The binder covered a mostly helical surface of the 50S ribosomal protein L7ae from Bacillota, where aromatic and aliphatic side chains lay among polar and basic ones. All structures and binding effects described here were computed, and none was measured.

Target: MQNVESGQNKETAKQTADRSSENKIRAYLGFSLRNKTLTLGTDGIEALKKGVRLLIADETIGATAKKRLIACAAEMKCPLYLYRGNIGVFISRPAVKAAALKDKNLADALEKTVRANEQWKLYSGGEI

Starting design: QEEEEEEDERKKALTKLFIQIVEKLDDPQQARSFGRRVMGAKSYKEAEEEFRRYLEAFEEEAQ

The two are predicted to dock like this:
């Protein structure tokens, strides 16, 4: 009986790079959560008065929540990145659809990582 | 107040070390698992020392 190699997909170099960047995203977000520099959820994010270095959210987050995040990004003068999937999966909390990074070094490292990943896009709809 | 400022500096130093570890490993999952284990069981000072030892060992193996 020949055992088939069924279910195997050859991965392109691009797919490998995207999976590697997703593993980095998991590492950075998990560390930020454990180091208490990650605030979860739109209500918690709006309660922050200062110190938001980077905002991330699901692209499919509801329109009202997205408007609140856009306003926060403008107030904090920080970027907002939108993810085509669910950001909560990276931290094993699938109910989470938005987060704020408060550590500059982690925010910079995460931003560098997500810029190279096609599943993430910088929100660019607001006037400065 | 002075104690909070020292802890914040330790958090920043530890964060920089973690990023270096993530950048040096072929598999960032190993860095994630290491960070979870160390941060969950140790003070920030002890975690910083573990991260430095890890980086030193990694560099020696890469030689």
């Amino acid at each position: 009986m020949q055992n088939v190699e069924s279910g195997q997909n050859k991965e392109t170099a691009k797919q490998t790079a995207d999976r590697s960047s997703e593993n980095k995203i998991r590492a950075y977000l998990g560390f930020s959560l454990r180091n208490k520099t990650l605030t979860l959820g739109t209500d918690g994010i709006e309660a922050l008065k200062k110190g938001v270095r980077l905002l991330i959210a699901d692209e499919t987050i509801g329109a009202t929540a997205k408007k609140r995040l856009i306003a926060c990004a403008a107030e904090m003068k920080c970027p907002l990145y939108l993810y085509r999937g669910n950001i909560g999966v990276f931290i094993s909390r699938p109910a989470v659809k938005a987060a704020a990074l408060k550590d500059k070094n982690l925010a910079d490292a995460l931003e560098k990582t997500v810029r190279a990943n096609e599943q993430w896009k910088l929100y660019s709809g607001g006037e400065i | 107040q002075e104690e909070e400022e020292e802890e914040d500096e330790r958090k920043k130093a530890l964060t920089k070390l973690f990023i270096q570890i993530v950048e040096k490993l072929d598999d960032p999952q190993q860095a994630r698992s290491f960070g979870r284990r160390v941060m969950g069981a140790k003070s920030y000072k002890e975690a910083e020392e573990e991260f430095r030892r890890y980086l030193e060992a990694f560099e020696e193996e890469a030689q």

Each step mutated the template, the best version of this three-helix minibinder up to that point. All mutated positions belong to the binder.

## Step 1: Positions 15 and 35

T15M lengthened a helix 1 residue resting on target F31 and L106, while G35R enlarged a helix 2 position with no stable contact. Predicted binding was far weaker. No reliable complex emerged, possibly because arginine did not fit where glycine had been.

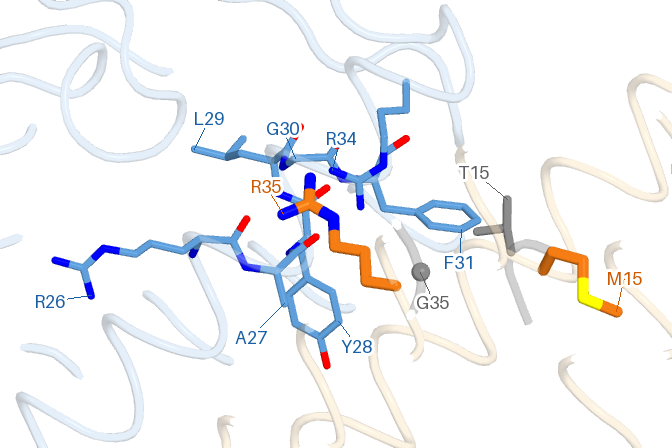
T15M and G35R overlaid on the earlier pose near target A27, F31 and R34, with old side chains gray, new ones orange and target residues blue. In every panel, a dashed line is a polar contact in that particular model; only those that persist from model to model count as bonds in the text.

## Step 2: Positions 14 and 18

L14M and F18K altered helix 1, where the leucine grazed target F31 and the phenylalanine lay against A27 and F31. Predicted affinity was lower, and the pose became uncertain. Putting a charge on this nonpolar patch was a plausible cause.

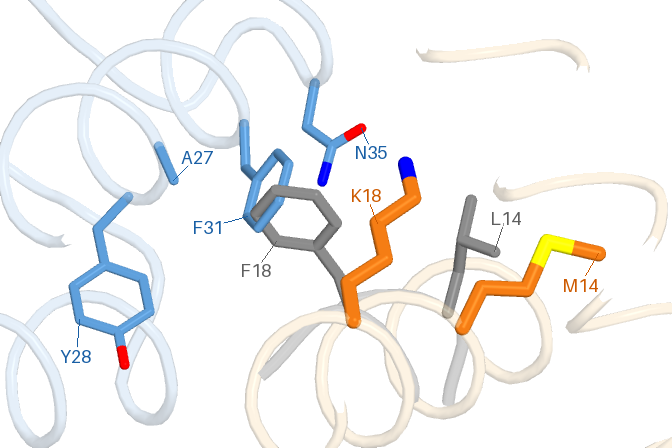
F18K and L14M beside target A27, Y28 and F31.

## Step 3: Positions 16 and 19

K16N and I19L replaced a lysine touching target N105 and an isoleucine nestled among Y28, N105, L106 and A109. The pair was expected to reduce affinity sharply. Without a dependable pose, poor leucine fit could not be distinguished from the effect of asparagine.

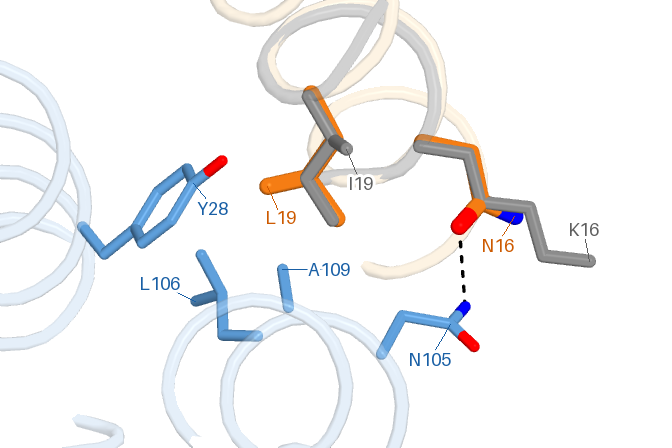
I19L and K16N with target Y28, N105, L106 and A109.

## Step 4: Position 14

L14N made a residue at the fringe of target F31 polar. Predicted binding was reduced, and no convincing pose was found. So marginal a contact explained little; the leucine may instead have supported the binder's own helix.

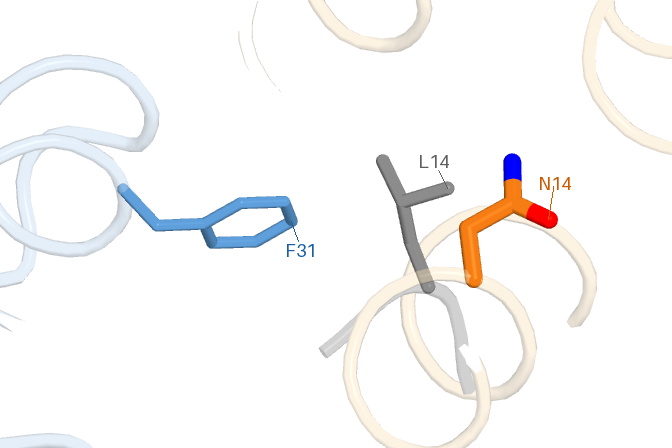
L14N near target F31.

## Step 5: Position 31

A31I enlarged a helix 2 alanine that made no lasting target contact. The variant was expected to be a stronger binder and became the template. Isoleucine reached target S20, N23 and K24, probably filling unused space. Nearby, the backbones of binder L25 and D26 gained hydrogen bonds to target K24 and S20, respectively.

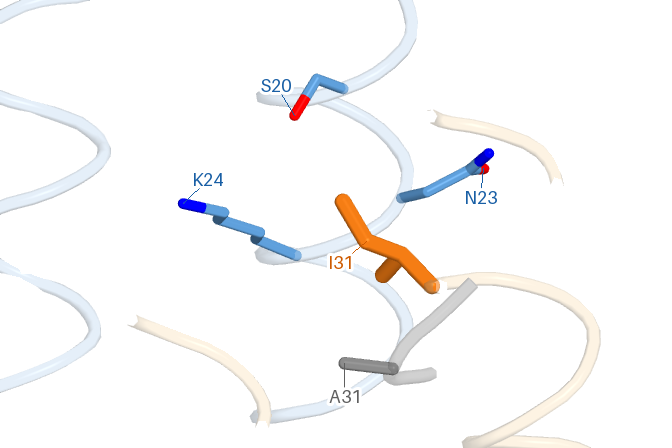
A31I with target S20, N23 and K24, the old binder overlaid on the new pose.

## Step 6: Positions 18 and 25

F18A removed the ring lying on target A27, Y28 and F31, and L25W enlarged a loop residue whose backbone bonded to target K24. Predicted affinity was much lower. No trustworthy pose remained; an emptied interface, a crowded loop or both could have been responsible.

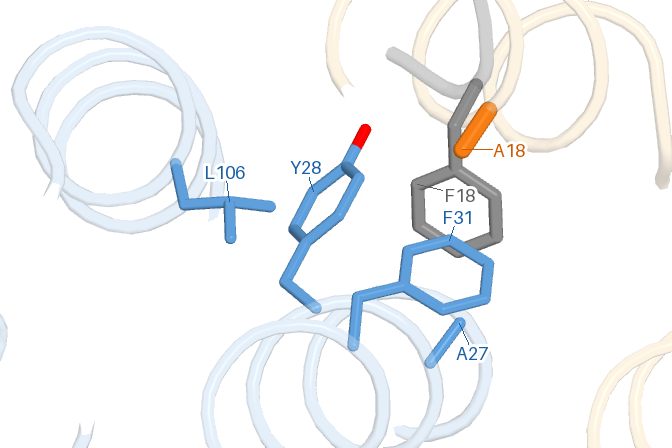
F18A with target A27, Y28, F31 and L106.

## Step 7: Positions 12 and 51

K12S shortened a helix 1 lysine with no regular partner, and F51Y added a hydroxyl to a helix 3 ring touching target F31. Predicted binding was weaker. Serine hydrogen-bonded to target N105, but tyrosine lost F31, and the loop bonds at binder 25 and 26 disappeared. These losses may have outweighed the gain.

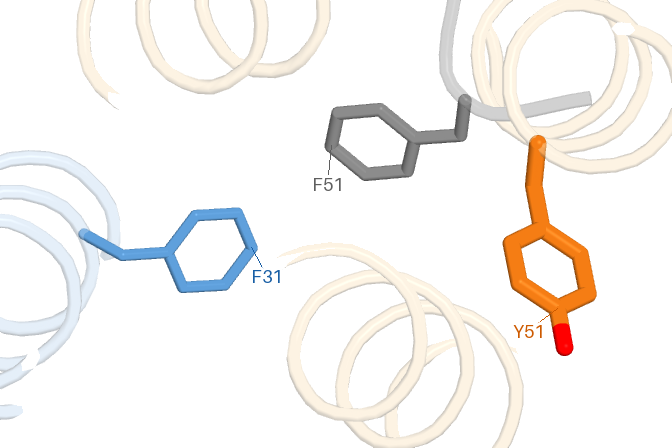
F51Y near target F31.

## Step 8: Positions 22 and 23

V22A trimmed a helix 1 valine contacting target K24 and Y28. E23K reversed a charge lightly touching those residues, A109 and K112. Together they were expected to reduce affinity greatly, and the complex could not be modelled reliably. Lost packing and repulsion from the target's lysines were both plausible reasons.

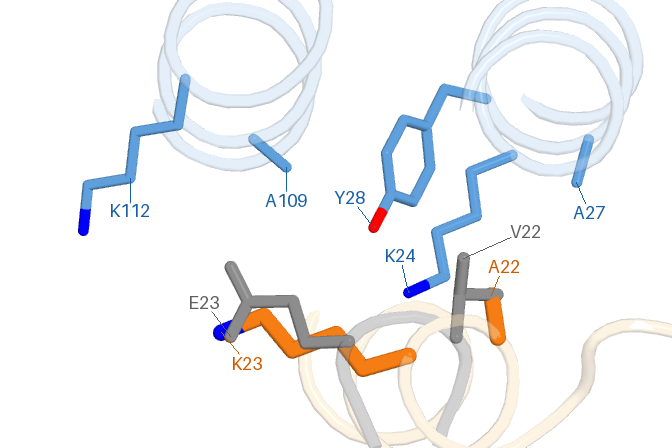
V22A and E23K with target K24, Y28, A109 and K112.

## Step 9: Position 16

K16Q neutralized the lysine lying against target N105. Predicted affinity was lower. Glutamine only brushed N105, while binder L25 and P28 lost contacts with target K24 and T16. The pose seemed to have shifted, though the contacts did not show why.

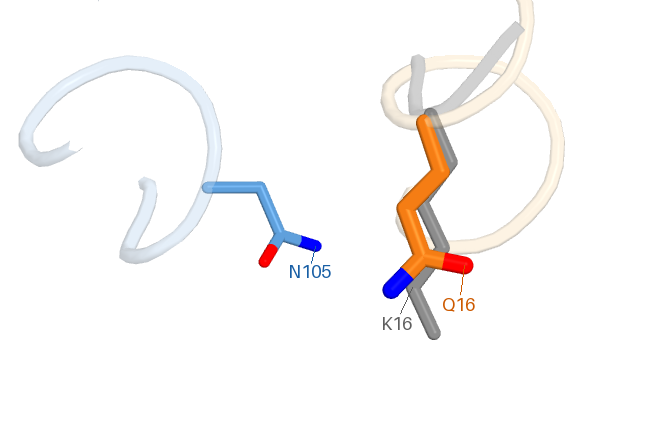
K16Q beside target N105.

## Step 10: Positions 19 and 31

I19A and I31A cut back two isoleucines, the first on target N105, L106 and A109, the second on S20, N23 and K24. This variant was expected to be a much weaker binder. Binder A19 only skimmed the surface and A31 lost contact. New hydrogen bonds to target N105 and D103 apparently could not replace that packing.

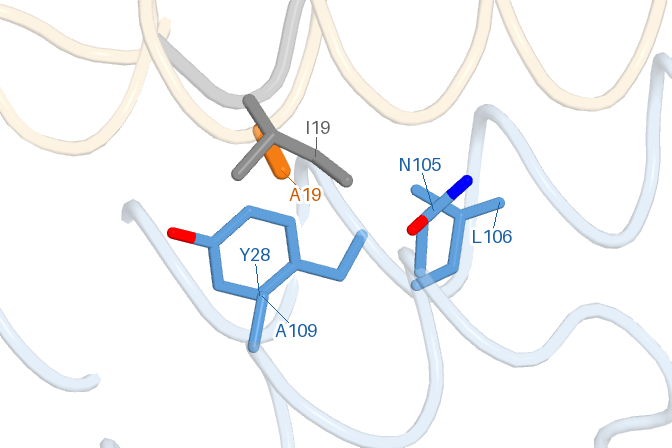
I19A with target Y28, N105, L106 and A109.

## Step 11: Positions 12 and 31

K12P and I31P introduced prolines at a helix 1 position without a stable contact and at the helix 2 position covering target S20, N23 and K24. Predicted binding was greatly reduced. Binder P12 grazed target N105, and P31 held no contact. Besides removing packing, the prolines may have strained their helices.

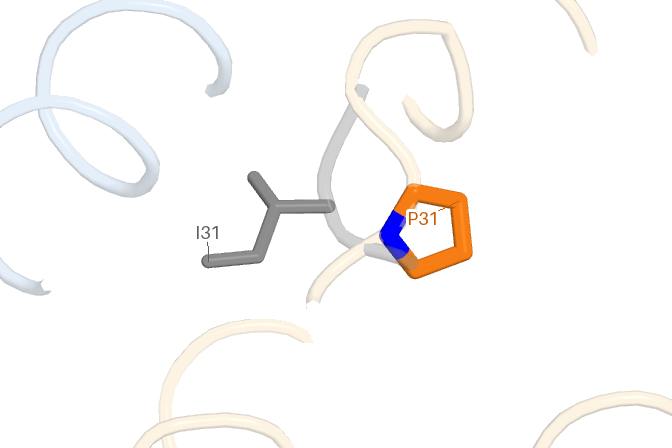
I31P, with the old binder overlaid on the new pose and no target residue close enough to be drawn.

## Step 12: Position 18

F18Y added a hydroxyl to the ring contacting target A27, Y28 and F31. The mutation was expected to reduce affinity. Tyrosine hydrogen-bonded to the A27 backbone but lost Y28, and the binder's loop bonds to target K24 and S20 vanished. Accommodating a polar group here probably displaced the binder.

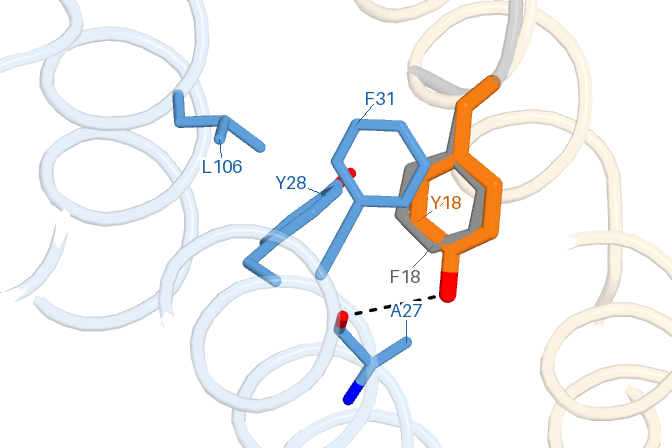
F18Y among target A27, Y28, F31 and L106.

## Step 13: Position 15

T15S removed a methyl from the threonine that touched target F31 and L106 and hydrogen-bonded to N35. Predicted binding was weaker. Serine kept both nonpolar neighbors but bonded to target D103 instead, and perhaps filled the space less well.

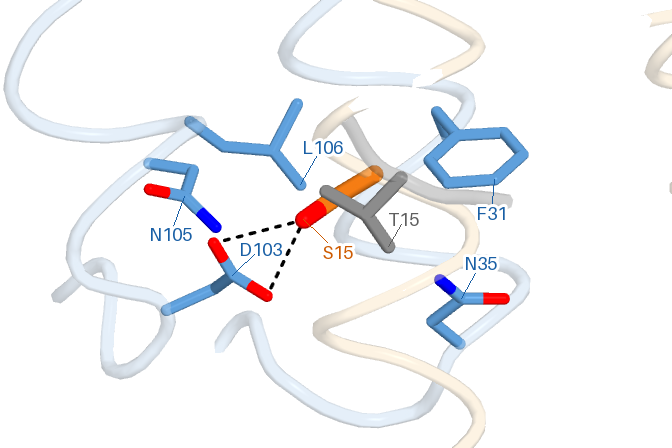
T15S with target F31, N35, D103 and L106.

## Step 14: Position 15

T15L gave the same site, between target F31, L106 and N35, a larger nonpolar side chain. Predicted binding was essentially unchanged, and the template kept threonine. Leucine met target F31, N105 and L106 without the N35 bond, while binder K16 lost N105. Extra bulk may have offset the missing hydrogen bond.

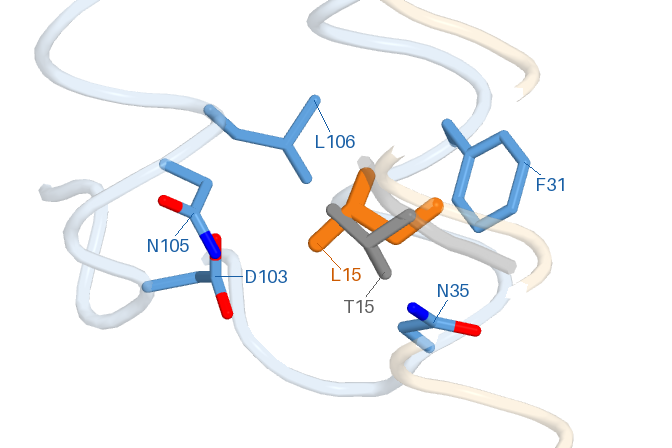
T15L with target F31, N35, N105 and L106.

## Step 15: Position 39

M39D put a charge in place of a helix 2 methionine spread over target G30, F31 and R34. Predicted affinity was lower. Aspartate formed a salt bridge with R34 but gave up the packing, suggesting that nonpolar coverage mattered more here.

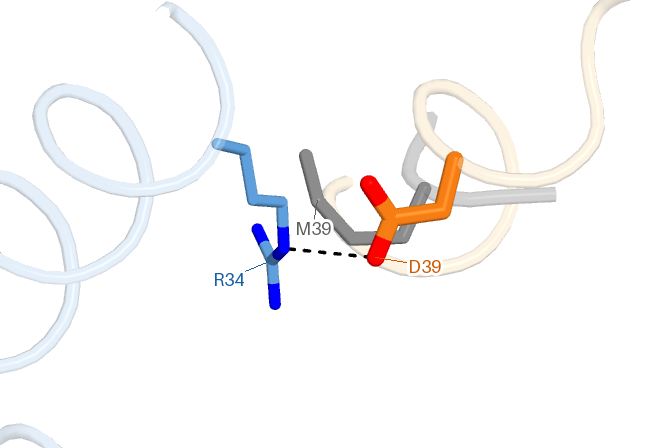
M39D with target R34, the old binder overlaid on the new pose.

## Step 16: Positions 16 and 43

K16P replaced the lysine on target N105, and S43N changed a loop serine that had no consistent contact. Predicted binding was improved, and both mutations entered the template. The new residues only brushed target N105 and R34, respectively. However, binder Y44 gained contacts with target R34 and N35, and binder I19 regained target Y28. The benefit may have been indirect and could not be assigned to either mutation.

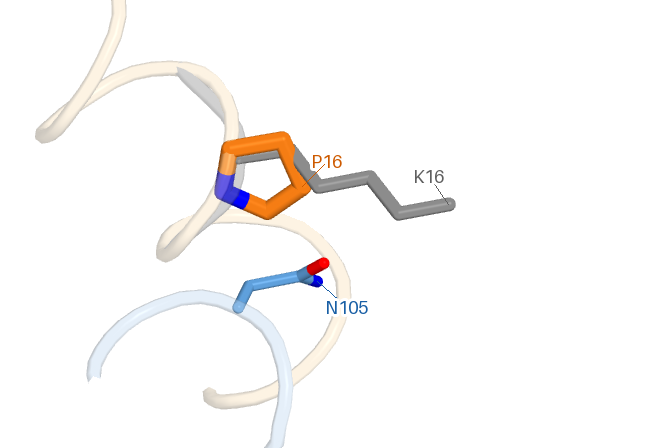
K16P beside target N105.

## Step 17: Positions 28 and 31

P28V and I31V altered helix 2. The proline lay on target T16, R19 and S20, with a backbone bond to N23, and the isoleucine covered S20, N23 and K24. Predicted binding was much weaker. Binder V28 lost T16 and the bond, while V31 no longer reached S20. This patch seemed to need a closer fit than the valines supplied.

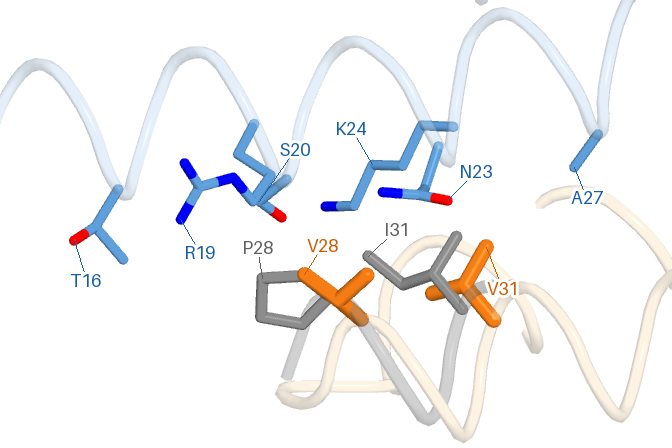
P28V and I31V with target T16, R19, S20, N23 and K24.

## Step 18: Positions 18 and 44

F18K replaced the ring on target A27, Y28 and F31. Y44L removed a helix 3 tyrosine that hydrogen-bonded to target N35 and the R34 backbone. The result was expected to be a far weaker binder. No credible pose was obtained, consistent with disturbing two aromatic anchors at once.

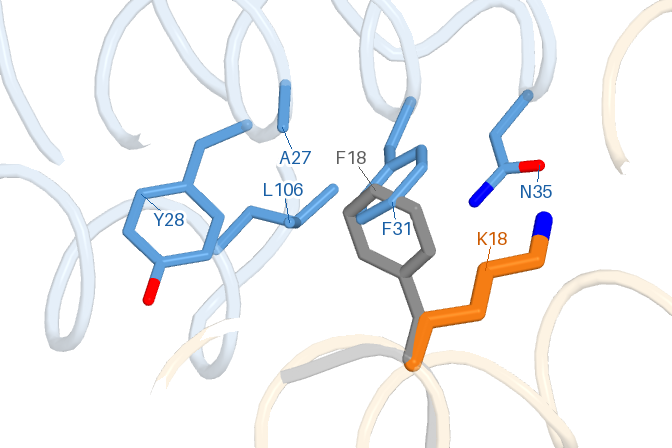
F18K with target A27, Y28, F31 and N35.

## Step 19: Positions 29 and 32

Q29D made a helix 2 residue near target R19 acidic. R32A removed an arginine that lay on target N23 and R26, close to the latter's positive charge. The pair was expected to enhance affinity and was kept. Aspartate formed a salt bridge with R19, and alanine only grazed N23. Added attraction and relieved repulsion may both have contributed.

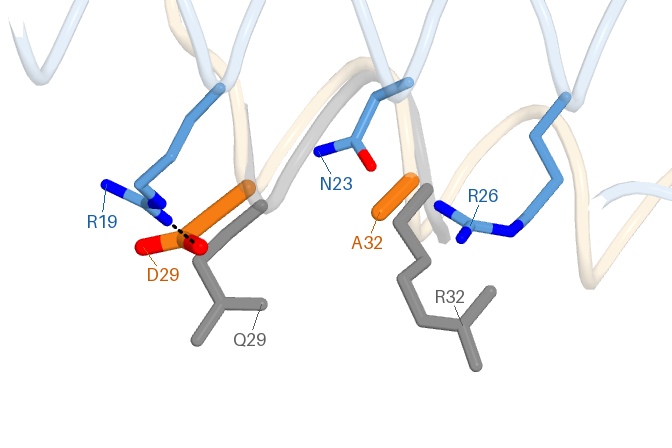
R32A and Q29D with target R19, N23 and R26.

## What the predictions favor

The best design carried K16P, Q29D, A31I, R32A and S43N. Its predicted binding was far stronger than the starting design's, and its interface was modelled with confidence.

Final design: QEEEEEEDERKKALTPLFIQIVEKLDDPDQIASFGRRVMGAKNYKEAEEEFRRYLEAFEEEAQ

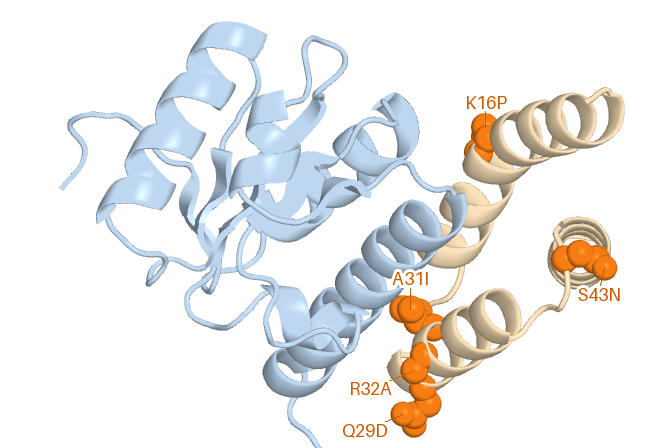
The final complex, with the target pale blue, the binder pale orange and side chains differing from the start as orange spheres.

The predictions favored a nonpolar center over target A27, Y28, F31 and L106, supplied by binder F18, I19, V22 and F51. Position 18 preferred phenylalanine even to tyrosine, while position 15 accepted threonine or leucine better than serine. Binder I31, the only gain isolated by a single mutation, joined P28 in covering the region around target S20 and N23. Across the site, binder M39 provided nonpolar coverage of target G30 and R34, and Y44 combined aromatic packing with hydrogen bonds to R34 and N35.

At the basic rim, the favored design paired binder E23 with target K112 and binder D29 with target R19, and carried no positive charge beside target R26. Support for these charges, as for several of the packing residues, came from paired mutations. The predictions argued against shrinking the nonpolar anchors, adding polarity at binder 14 or 18, and giving up close packing for a new hydrogen bond or salt bridge.